# Design review: a helical minibinder against a COQ9 C-terminal domain protein

The starting design is a 72-residue helical minibinder that sits on its target, a COQ9 C-terminal domain-containing protein from Alphaproteobacteria, mainly through helix 3.

Target sequence: MKSPLADAERDRLIAAMLPDVPFDGWSQHALRLAAERIGMPVAEARALFPRGAIDMVAAFSRWADRQMLDRVEAAPPEPLSLSRRIARALRVRFELLLPFREAVRRGMTVLAMPQNAPLGLRLLYETVDGIWYAVGDNSTDFSFYTKRASLAAIYGAAMLFWLDDRSPGCIETDAFVERRLADLHRVTELRERFEAAAERLPNPLRFFRPVR

Starting binder: DDDDDELEELAEEKLEKIKTFSNVDEVLSYVNEIISEYSIFRSKGPKGLESFSFFSLLVIDSGFTVLESKLN

This is the structural model for those sequences.
């Protein structure tokens, strides 16, 4: 299923589907039209996406991940902070996806179905893990799980914001991302203040003396 | 604007609940509660989405931090 040759064939079909996805969704109809455009027998195209829409959306997400990582890795190295490197990776992804924004919206609708939630989470993890790899994570501020989960939350919210962003060059999405990355510091500071206040209270009664 | 003060007050209520978490399922369940309220946050416009994101980050970052502190 995941061979490099099959991935290349899936990518060809996804690219050919993209003009129709805004109108037809990630559908068998859009797949058939794409197969005809590239001269692939429809039966072969269906065999590459045996679960239909969810396999098409997964291929699209993984294609976008590869395109984003290639562009980030091709950029000249610059001495950017970790936060700014993450922001740059997200900007690259949104610029890449802007011509296909309606296809992204359709894909999110597919993944919003409850039976597809595990795939949606896997794809979100794959994207976030790729970003951490590409930025050369040197930070000691986050645990392994916290890093992936926090970036997933930032990316998820940024994508929702981006879908409706009509500003020139999506400049408002860029600002939104920067504020979300600053929120990590704010959340950490707030938690630390809360924990310090709680230590001054008689919290040991709650942990060590359940009965009085 | 006093939106930041309201955000922090609501955040402290969530932190009180989060400090009781003992496993990943409790963190994920609370994240799901925030996600289920997405339409309410979105209906409040762009500031609503920022609050949605802030509370999602709060639950995730603080929830996993609490769990990590209880390992060992």
């Amino acid at each position: 299923m995941k061979s490099p040759l099959a991935d290349a064939e899936r990518d060809r079909l996804i690219a050919a589907m993209l003009p129709d996805v805004p109108f037809d969704g990630w559908s068998q109809h859009a797949l058939r039209l794409a197969a005809e455009r590239i001269g692939m027998p429809v039966a072969e195209a269906r065999a590459l996406f045996p679960r239909g829409a969810i396999d098409m959306v997964a291929a699209f997400s993984r294609w976008a991940d590869r395109q984003m990582l290639d562009r980030v890795e091709a950029a000249p190295p610059e001495p950017l902070s970790l936060s700014r490197r993450i922001a740059r990776a997200l900007r690259v992804r949104f610029e890449l996806l802007l011509p296909f924004r309606e296809a992204v919206r359709r894909g999110m609708t597919v993944l919003a179905m409850p039976q597809n939630a595990p795939l949606g989470l896997r794809l979100l993890y794959e994207t976030v893990d790729g970003i951490w790899y590409a930025v050369g994570d040197n930070s000691t501020d986050f645990s392994f799980y916290t890093k992936r989960a926090s970036l997933a939350a930032i990316y998820g919210a940024a994508m929702l914001f981006w879908l409706d962003d009509r500003s020139p060059g999506c400049i408002e999405t860029d600002a939104f991302v920067e504020r979300r990355l600053a929120d990590l510091h704010r959340v950490t500071e707030l938690r630390e203040r809360f924990e310090a206040a709680a230590e001054r209270l008689p919290n040991p009664l709650r942990f060590f003396r359940p009965v009085r | 604007d006093d939106d930041d003060d309201e955000l922090e007050e609501l955040a402290e209520e969530k932190l009180e609940k989060i400090k009781t978490f003992s496993n990943v399922d409790e963190v994920l369940s609370y994240v799901n509660e925030i996600i289920s309220e997405y339409s309410i946050f979105r209906s409040k416009g762009p500031k609503g989405l920022e609050s949605f994101s802030f509370f999602s980050l709060l639950v995730i970052d603080s929830g996993f931090t609490v769990l990590e502190s209880k390992l060992n």

Along helix 3, binder L49, F54, L57, L58, I60 and F64 cover a largely hydrophobic stretch of the target. Binder E50 forms salt bridges with target R179 and R180, and binder D61 with target R191. Helix 1 adds a second patch around target F194. All structures and outcomes here are computed, and none has been tested experimentally. Substitutions always refer to the binder.

## L49→I + L57→K

L49 rests on target L160, F161 and F176, and L57 on target S150, I154, D183 and L184. The variant is predicted to be a much worse binder, with no reliable placement on the target. Putting a charge against I154 and L184 is a likely cost, though the branched isoleucine may also fit poorly. The starting design remains the current lead.

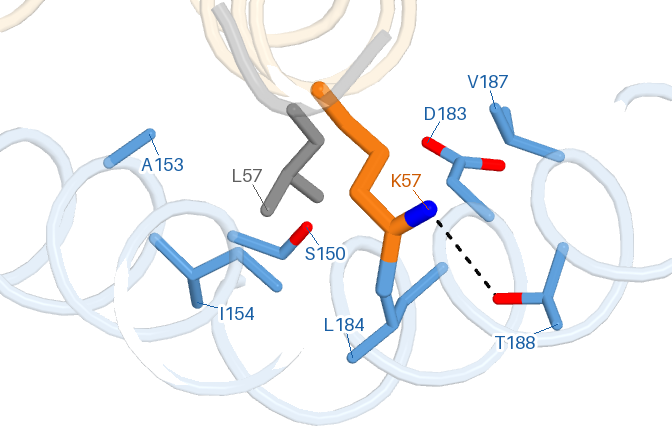
L57→K near target S150, I154, D183 and L184, with the old side chain gray, the new one orange and target residues blue. The close-ups each come from a single predicted structure, whose polar contacts are dashed; the discussion ignores those that don't recur across predictions.

## R42→K + T65→S

R42 grazes target D164, and T65 lies against target R191. Predicted affinity is essentially unaltered, and neither substitution is kept. K42 makes no lasting contact, while S65 stays against R191 and hydrogen-bonds to it. Both substitutions preserve the side chain's character, which may explain the tolerance.

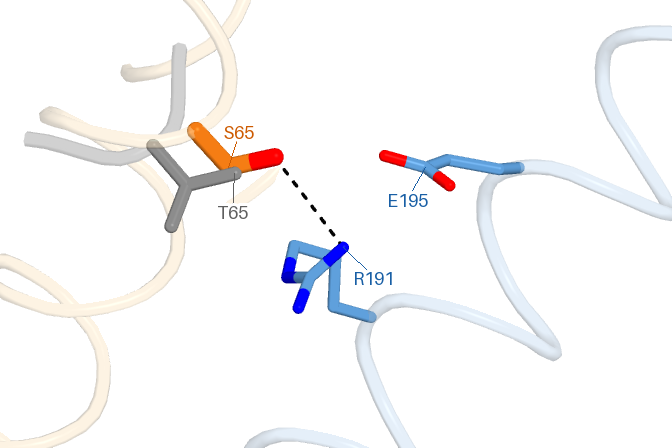
T65→S beside target R191 and E195.

## I60→M + F64→H

I60 and F64 both cover target A149, and F64 also meets target Y145. This variant is modelled as binding far worse than the current lead and finds no dependable pose. A small alanine leaves room for close hydrophobic packing, which flexible methionine or polar histidine may supply less well. Either could be responsible.

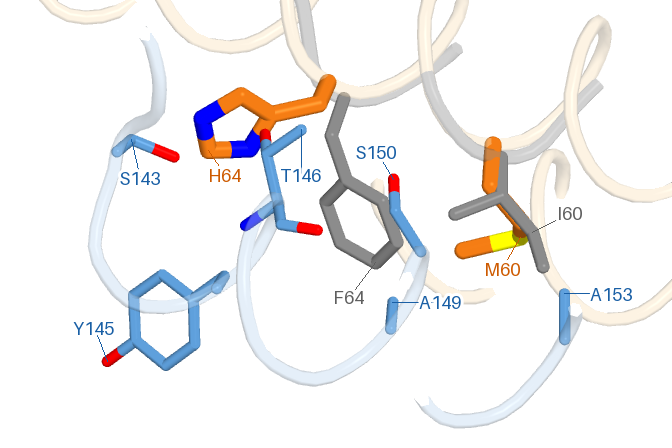
I60→M + F64→H laid onto the earlier pose, near target Y145, T146 and A149.

## L7→H + L58→K

L7 only brushes target R186, whereas L58 sits on target V187. After these substitutions, expected affinity is much lower and the binder's position is uncertain. L58→K is the likelier cause, since it brings a charge to a hydrophobic contact, but it is not tested alone.

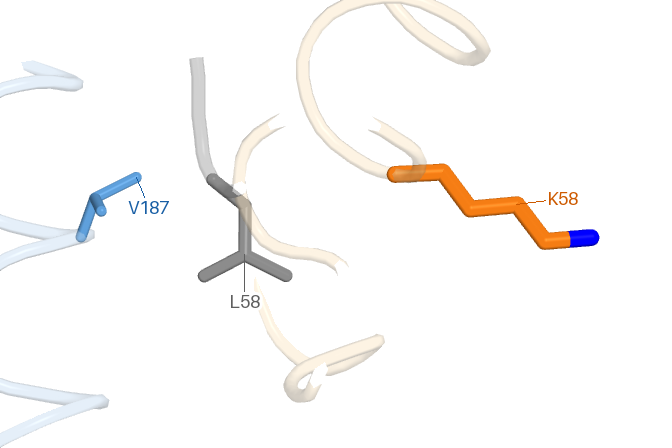
L58→K laid onto the earlier pose, next to target V187.

## L49→Y + L58→A

These leucines contact the target's L160, F161 and F176 patch and its V187, respectively. The predicted effect on binding is strongly detrimental, and no convincing complex emerges. Tyrosine may crowd the first site, or alanine may leave the second underfilled.

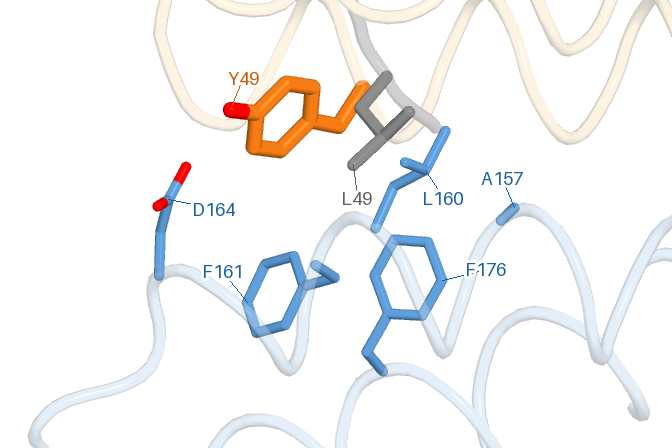
L49→Y among target A157, L160, F161 and F176.

## I60→Q + D61→E

I60 covers target A149, while D61 touches target V187 and pairs with target R191. The substitutions are predicted to impair recognition severely, leaving no trustworthy pose. Glutamate preserves the charge, so suspicion falls more on the polar glutamine facing A149.

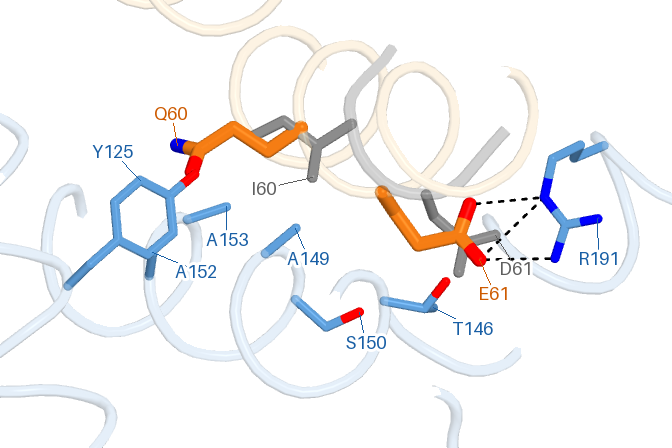
I60→Q + D61→E near target A149, S150 and R191.

## K19→Y

K19, on helix 1, leans on target F194. The variant is probably a better binder, by prediction, and becomes the current lead. Y19 keeps the F194 contact, extends to target R191 and E195, and hydrogen-bonds to E195. Its ring plausibly offers a broader packing surface than lysine, with a hydroxyl suited to the polar surroundings.

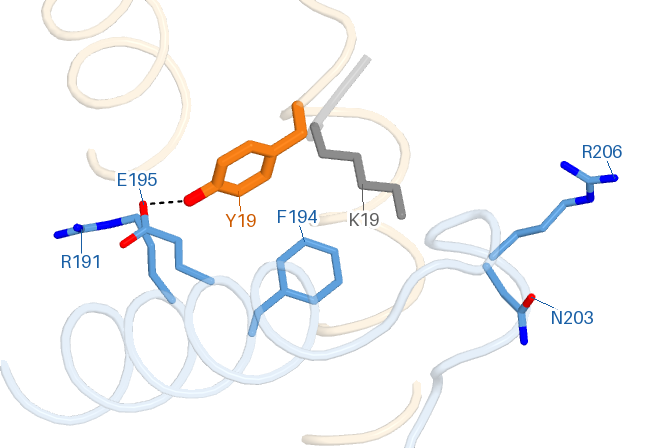
K19→Y beside target R191, F194 and E195.

## D61→E

In the current lead, D61 contacts target L184 and V187 and forms the salt bridge with R191. Predicted affinity stays about the same, so D61 is retained. E61 preserves those contacts and adds a hydrogen bond to target T188, while binder Y19 loses its bond to E195. The site appears to accept either acid, which points further to I60→Q as the problem in the earlier pair.

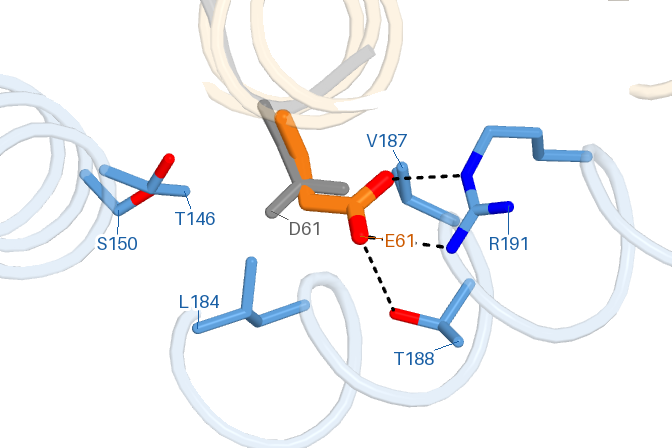
D61→E among target L184, V187, T188 and R191.

## D61→S + S62→L

Both residues engage target R191, D61 through its salt bridge and S62 through a hydrogen bond. Compared with the current lead, the variant is expected to bind far worse, and it cannot be placed with confidence. Losing both polar partners of the arginine is a plausible reason, though the bulk of leucine could also interfere.

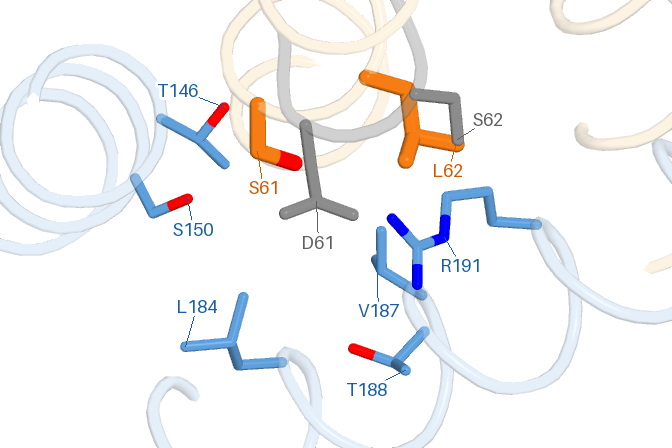
D61→S + S62→L near target V187, T188 and R191.

## E13→D + E68→M

E13 has no regular contact with the target. E68 lies on target F142 and hydrogen-bonds to target T146. With both replaced, modelled affinity is lower, and the variant is dropped. M68 keeps the F142 contact but loses the hydrogen bond, a possible cost that a new salt bridge from binder R42 to target D164 does not offset. D13 stays off the interface but could weaken its helix.

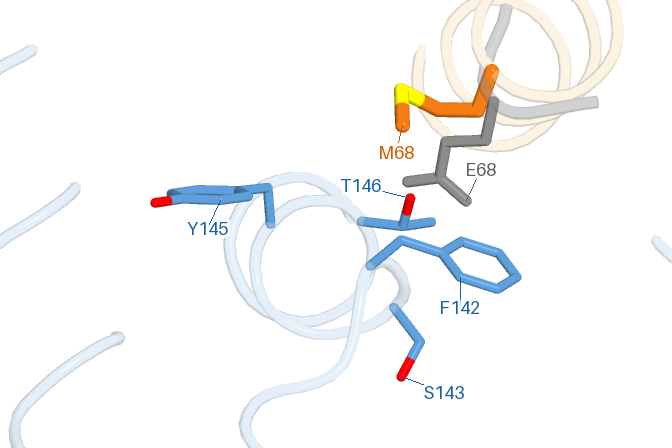
E68→M near target F142, S143 and T146.

## N32→D + T65→S

N32, on helix 2, makes no steady contact, and T65 rests against target R191. The computed effect on binding is favorable, and both substitutions enter the current lead. S65 and binder F64 now make hydrogen bonds involving the backbone with target T146, while binder L49 loses its hydrophobic contacts. D32 still has no consistent partner. T65→S was neutral alongside R42→K, so the gain may depend on D32 or on the combination, and the contacts do not settle which.

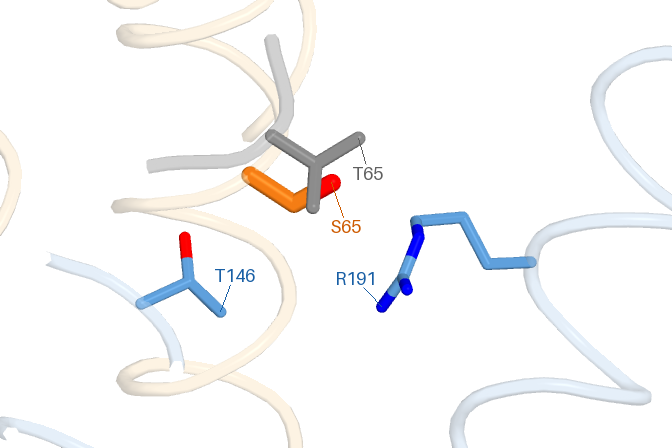
T65→S with target T146 and R191.

## D4→F + L57→W

D4 is in marginal contact with target R186, while L57 fills the site bounded by target S150, I154, D183 and L184. The pair is predicted to damage recognition badly, and no reliable binding mode remains. Tryptophan may be too large here. Both variants that replace L57 fare poorly, although each carries a second substitution.

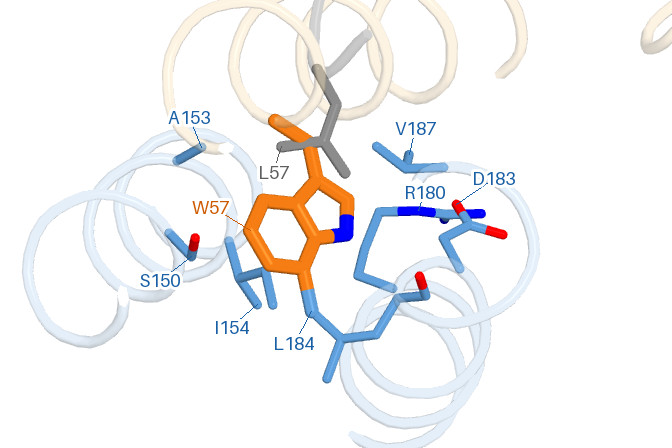
L57→W among target S150, I154, D183 and L184.

## D4→E + Y38→A

D4 just reaches target R186, and Y38 has no stable target contact. The prediction is for a better binder, which becomes the current lead. E4 has no steady partner and A38 only skims target L160, but the pose shifts. Binder V24 now meets target F142 and Y145, and binder L28 meets Y145. On helix 1, E8 leaves target L190 and R193, and L15 leaves target F194. Removing the tyrosine may let helix 2 settle closer, though neither substitution is isolated.

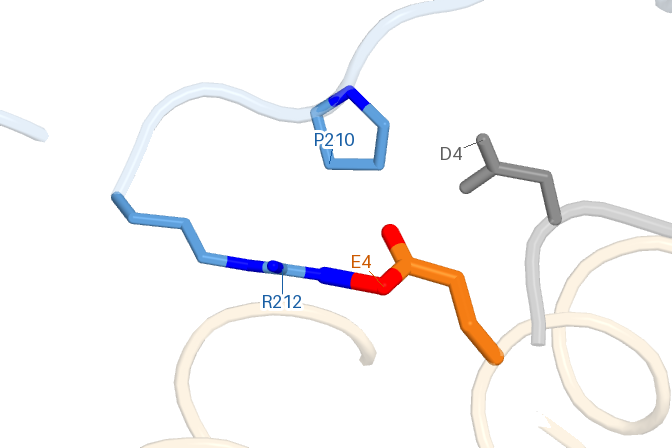
D4→E near target P210 and R212, with the old binder laid onto the new pose.

## F55→Y + E68→Y

F55 lightly touches target F208, and E68 rests on target F142. Predicted affinity is heavily compromised, with no credible pose, so the current lead stands. F55→Y adds only a hydroxyl, whereas E68→Y exchanges an acid for a bulky ring. The latter seems the likelier cause and would fit the earlier decline with methionine at 68.

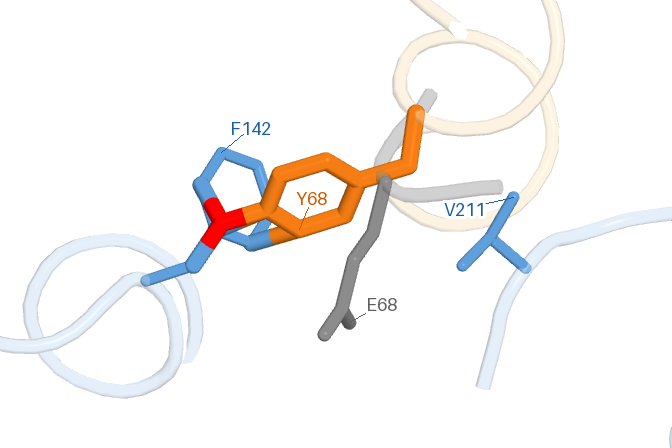
E68→Y near target F142 and V211.

## R42→Y + G48→A

R42 now contacts target L160 and L163 and pairs with target D164, but lies close to the like charge of target R105. G48 makes no steady contact. The variant is modelled as binding about as well as the current lead and is not adopted. Y42 touches L160 and hydrogen-bonds to D164, while A48 stays off the interface. Relief from repulsion may balance the lost salt bridge.

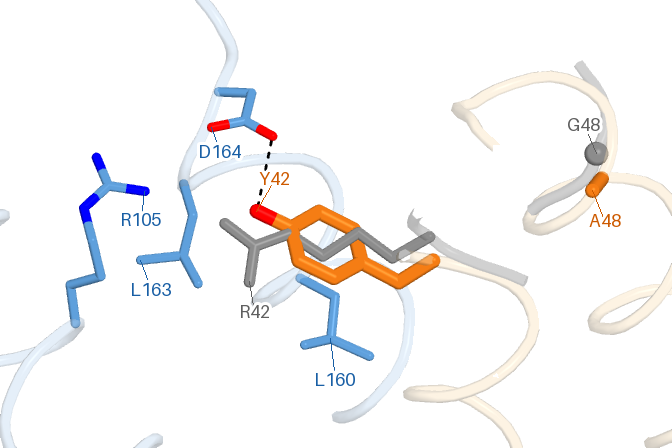
R42→Y + G48→A with target R105, L160, L163 and D164.

## F52→Y + F55→Y

F52 has no persistent target contact, and F55 grazes target F208. After these substitutions, predicted affinity is higher, and both join the current lead. Y55 packs against target L205, while Y52 remains off the interface and binder F54 loses contact with target R186 and V187. The L205 contact may help, but the credit cannot be divided. Tolerance of Y55 here strengthens the case against E68→Y.

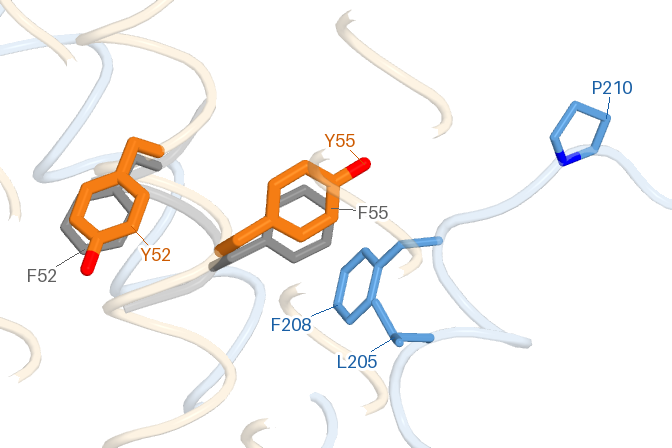
F52→Y + F55→Y near target L205, F208 and P210.

## A38→L

A38 makes only glancing contact with target L160. The predicted effect on binding is neutral, so alanine stays. L38 reaches target G156 and A157, and binder L49 gains contact with target F176. There appears to be room for leucine, but the extra packing brings no evident benefit.

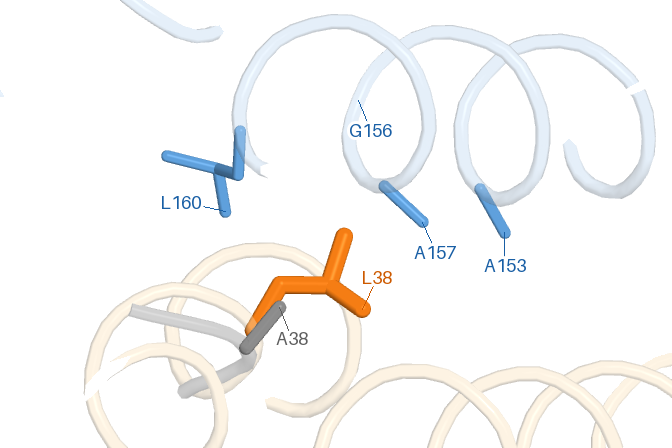
A38→L beside target G156, A157 and L160.

## The final design

The best design overall carries D4→E + K19→Y + N32→D + Y38→A + F52→Y + F55→Y + T65→S. It is predicted to bind far better than the start, with a confidently modelled interface.

Final binder: DDDEDELEELAEEKLEKIYTFSNVDEVLSYVDEIISEASIFRSKGPKGLESYSFYSLLVIDSGFSVLESKLN

Helix 3 remains central, while helix 2 now runs along the target from F142 to D164, with binder D32 hydrogen-bonding to target Y125. Helix 1 lies on target P204 and L205, and its E8 and E12 pair with target R209. Y19 no longer makes the contacts that accompanied its adoption.

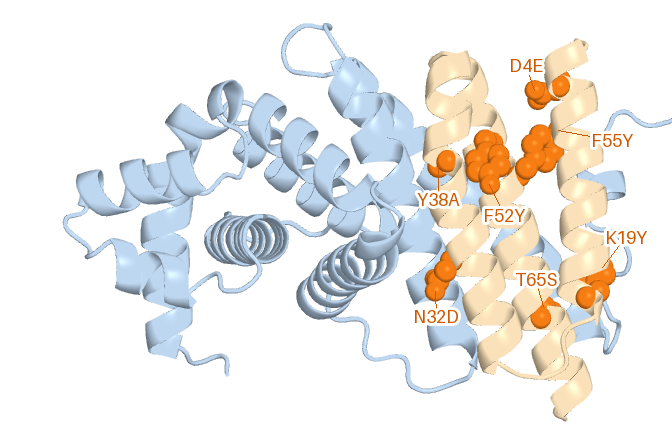
The final complex, with the target pale blue, the binder pale orange and side chains that differ from the start as orange spheres.

## What this target wants

The predictions favor a hydrophobic face on helix 3: L49 against target L160 and F161, L57 against I154 and L184, L58 against V187, P204 and L205, I60 over A149, and F64 against F142 and Y145. Every variant altering these binder positions fares far worse, although all involve paired substitutions. Charge, added polarity and large size changes are best avoided there.

Around that face, the models favor acids opposite the target's arginines. Binder E50 pairs with target R179 and R180, and either aspartate or glutamate at 61 pairs with target R191. Removing the polar groups at 61 and 62 together looks risky, as does replacing E68 with a hydrophobic or aromatic residue.

Binder positions 38 and 42 appear more permissive, accepting alanine or leucine at the first and arginine, lysine or tyrosine at the second. The favored design also sets small or medium hydrophobic residues of helix 2 against target F142, Y145 and A152, and a tyrosine at 55 against target L205. Added contacts alone do not reliably improve the prediction, so each substitution needs judging in the pose it produces.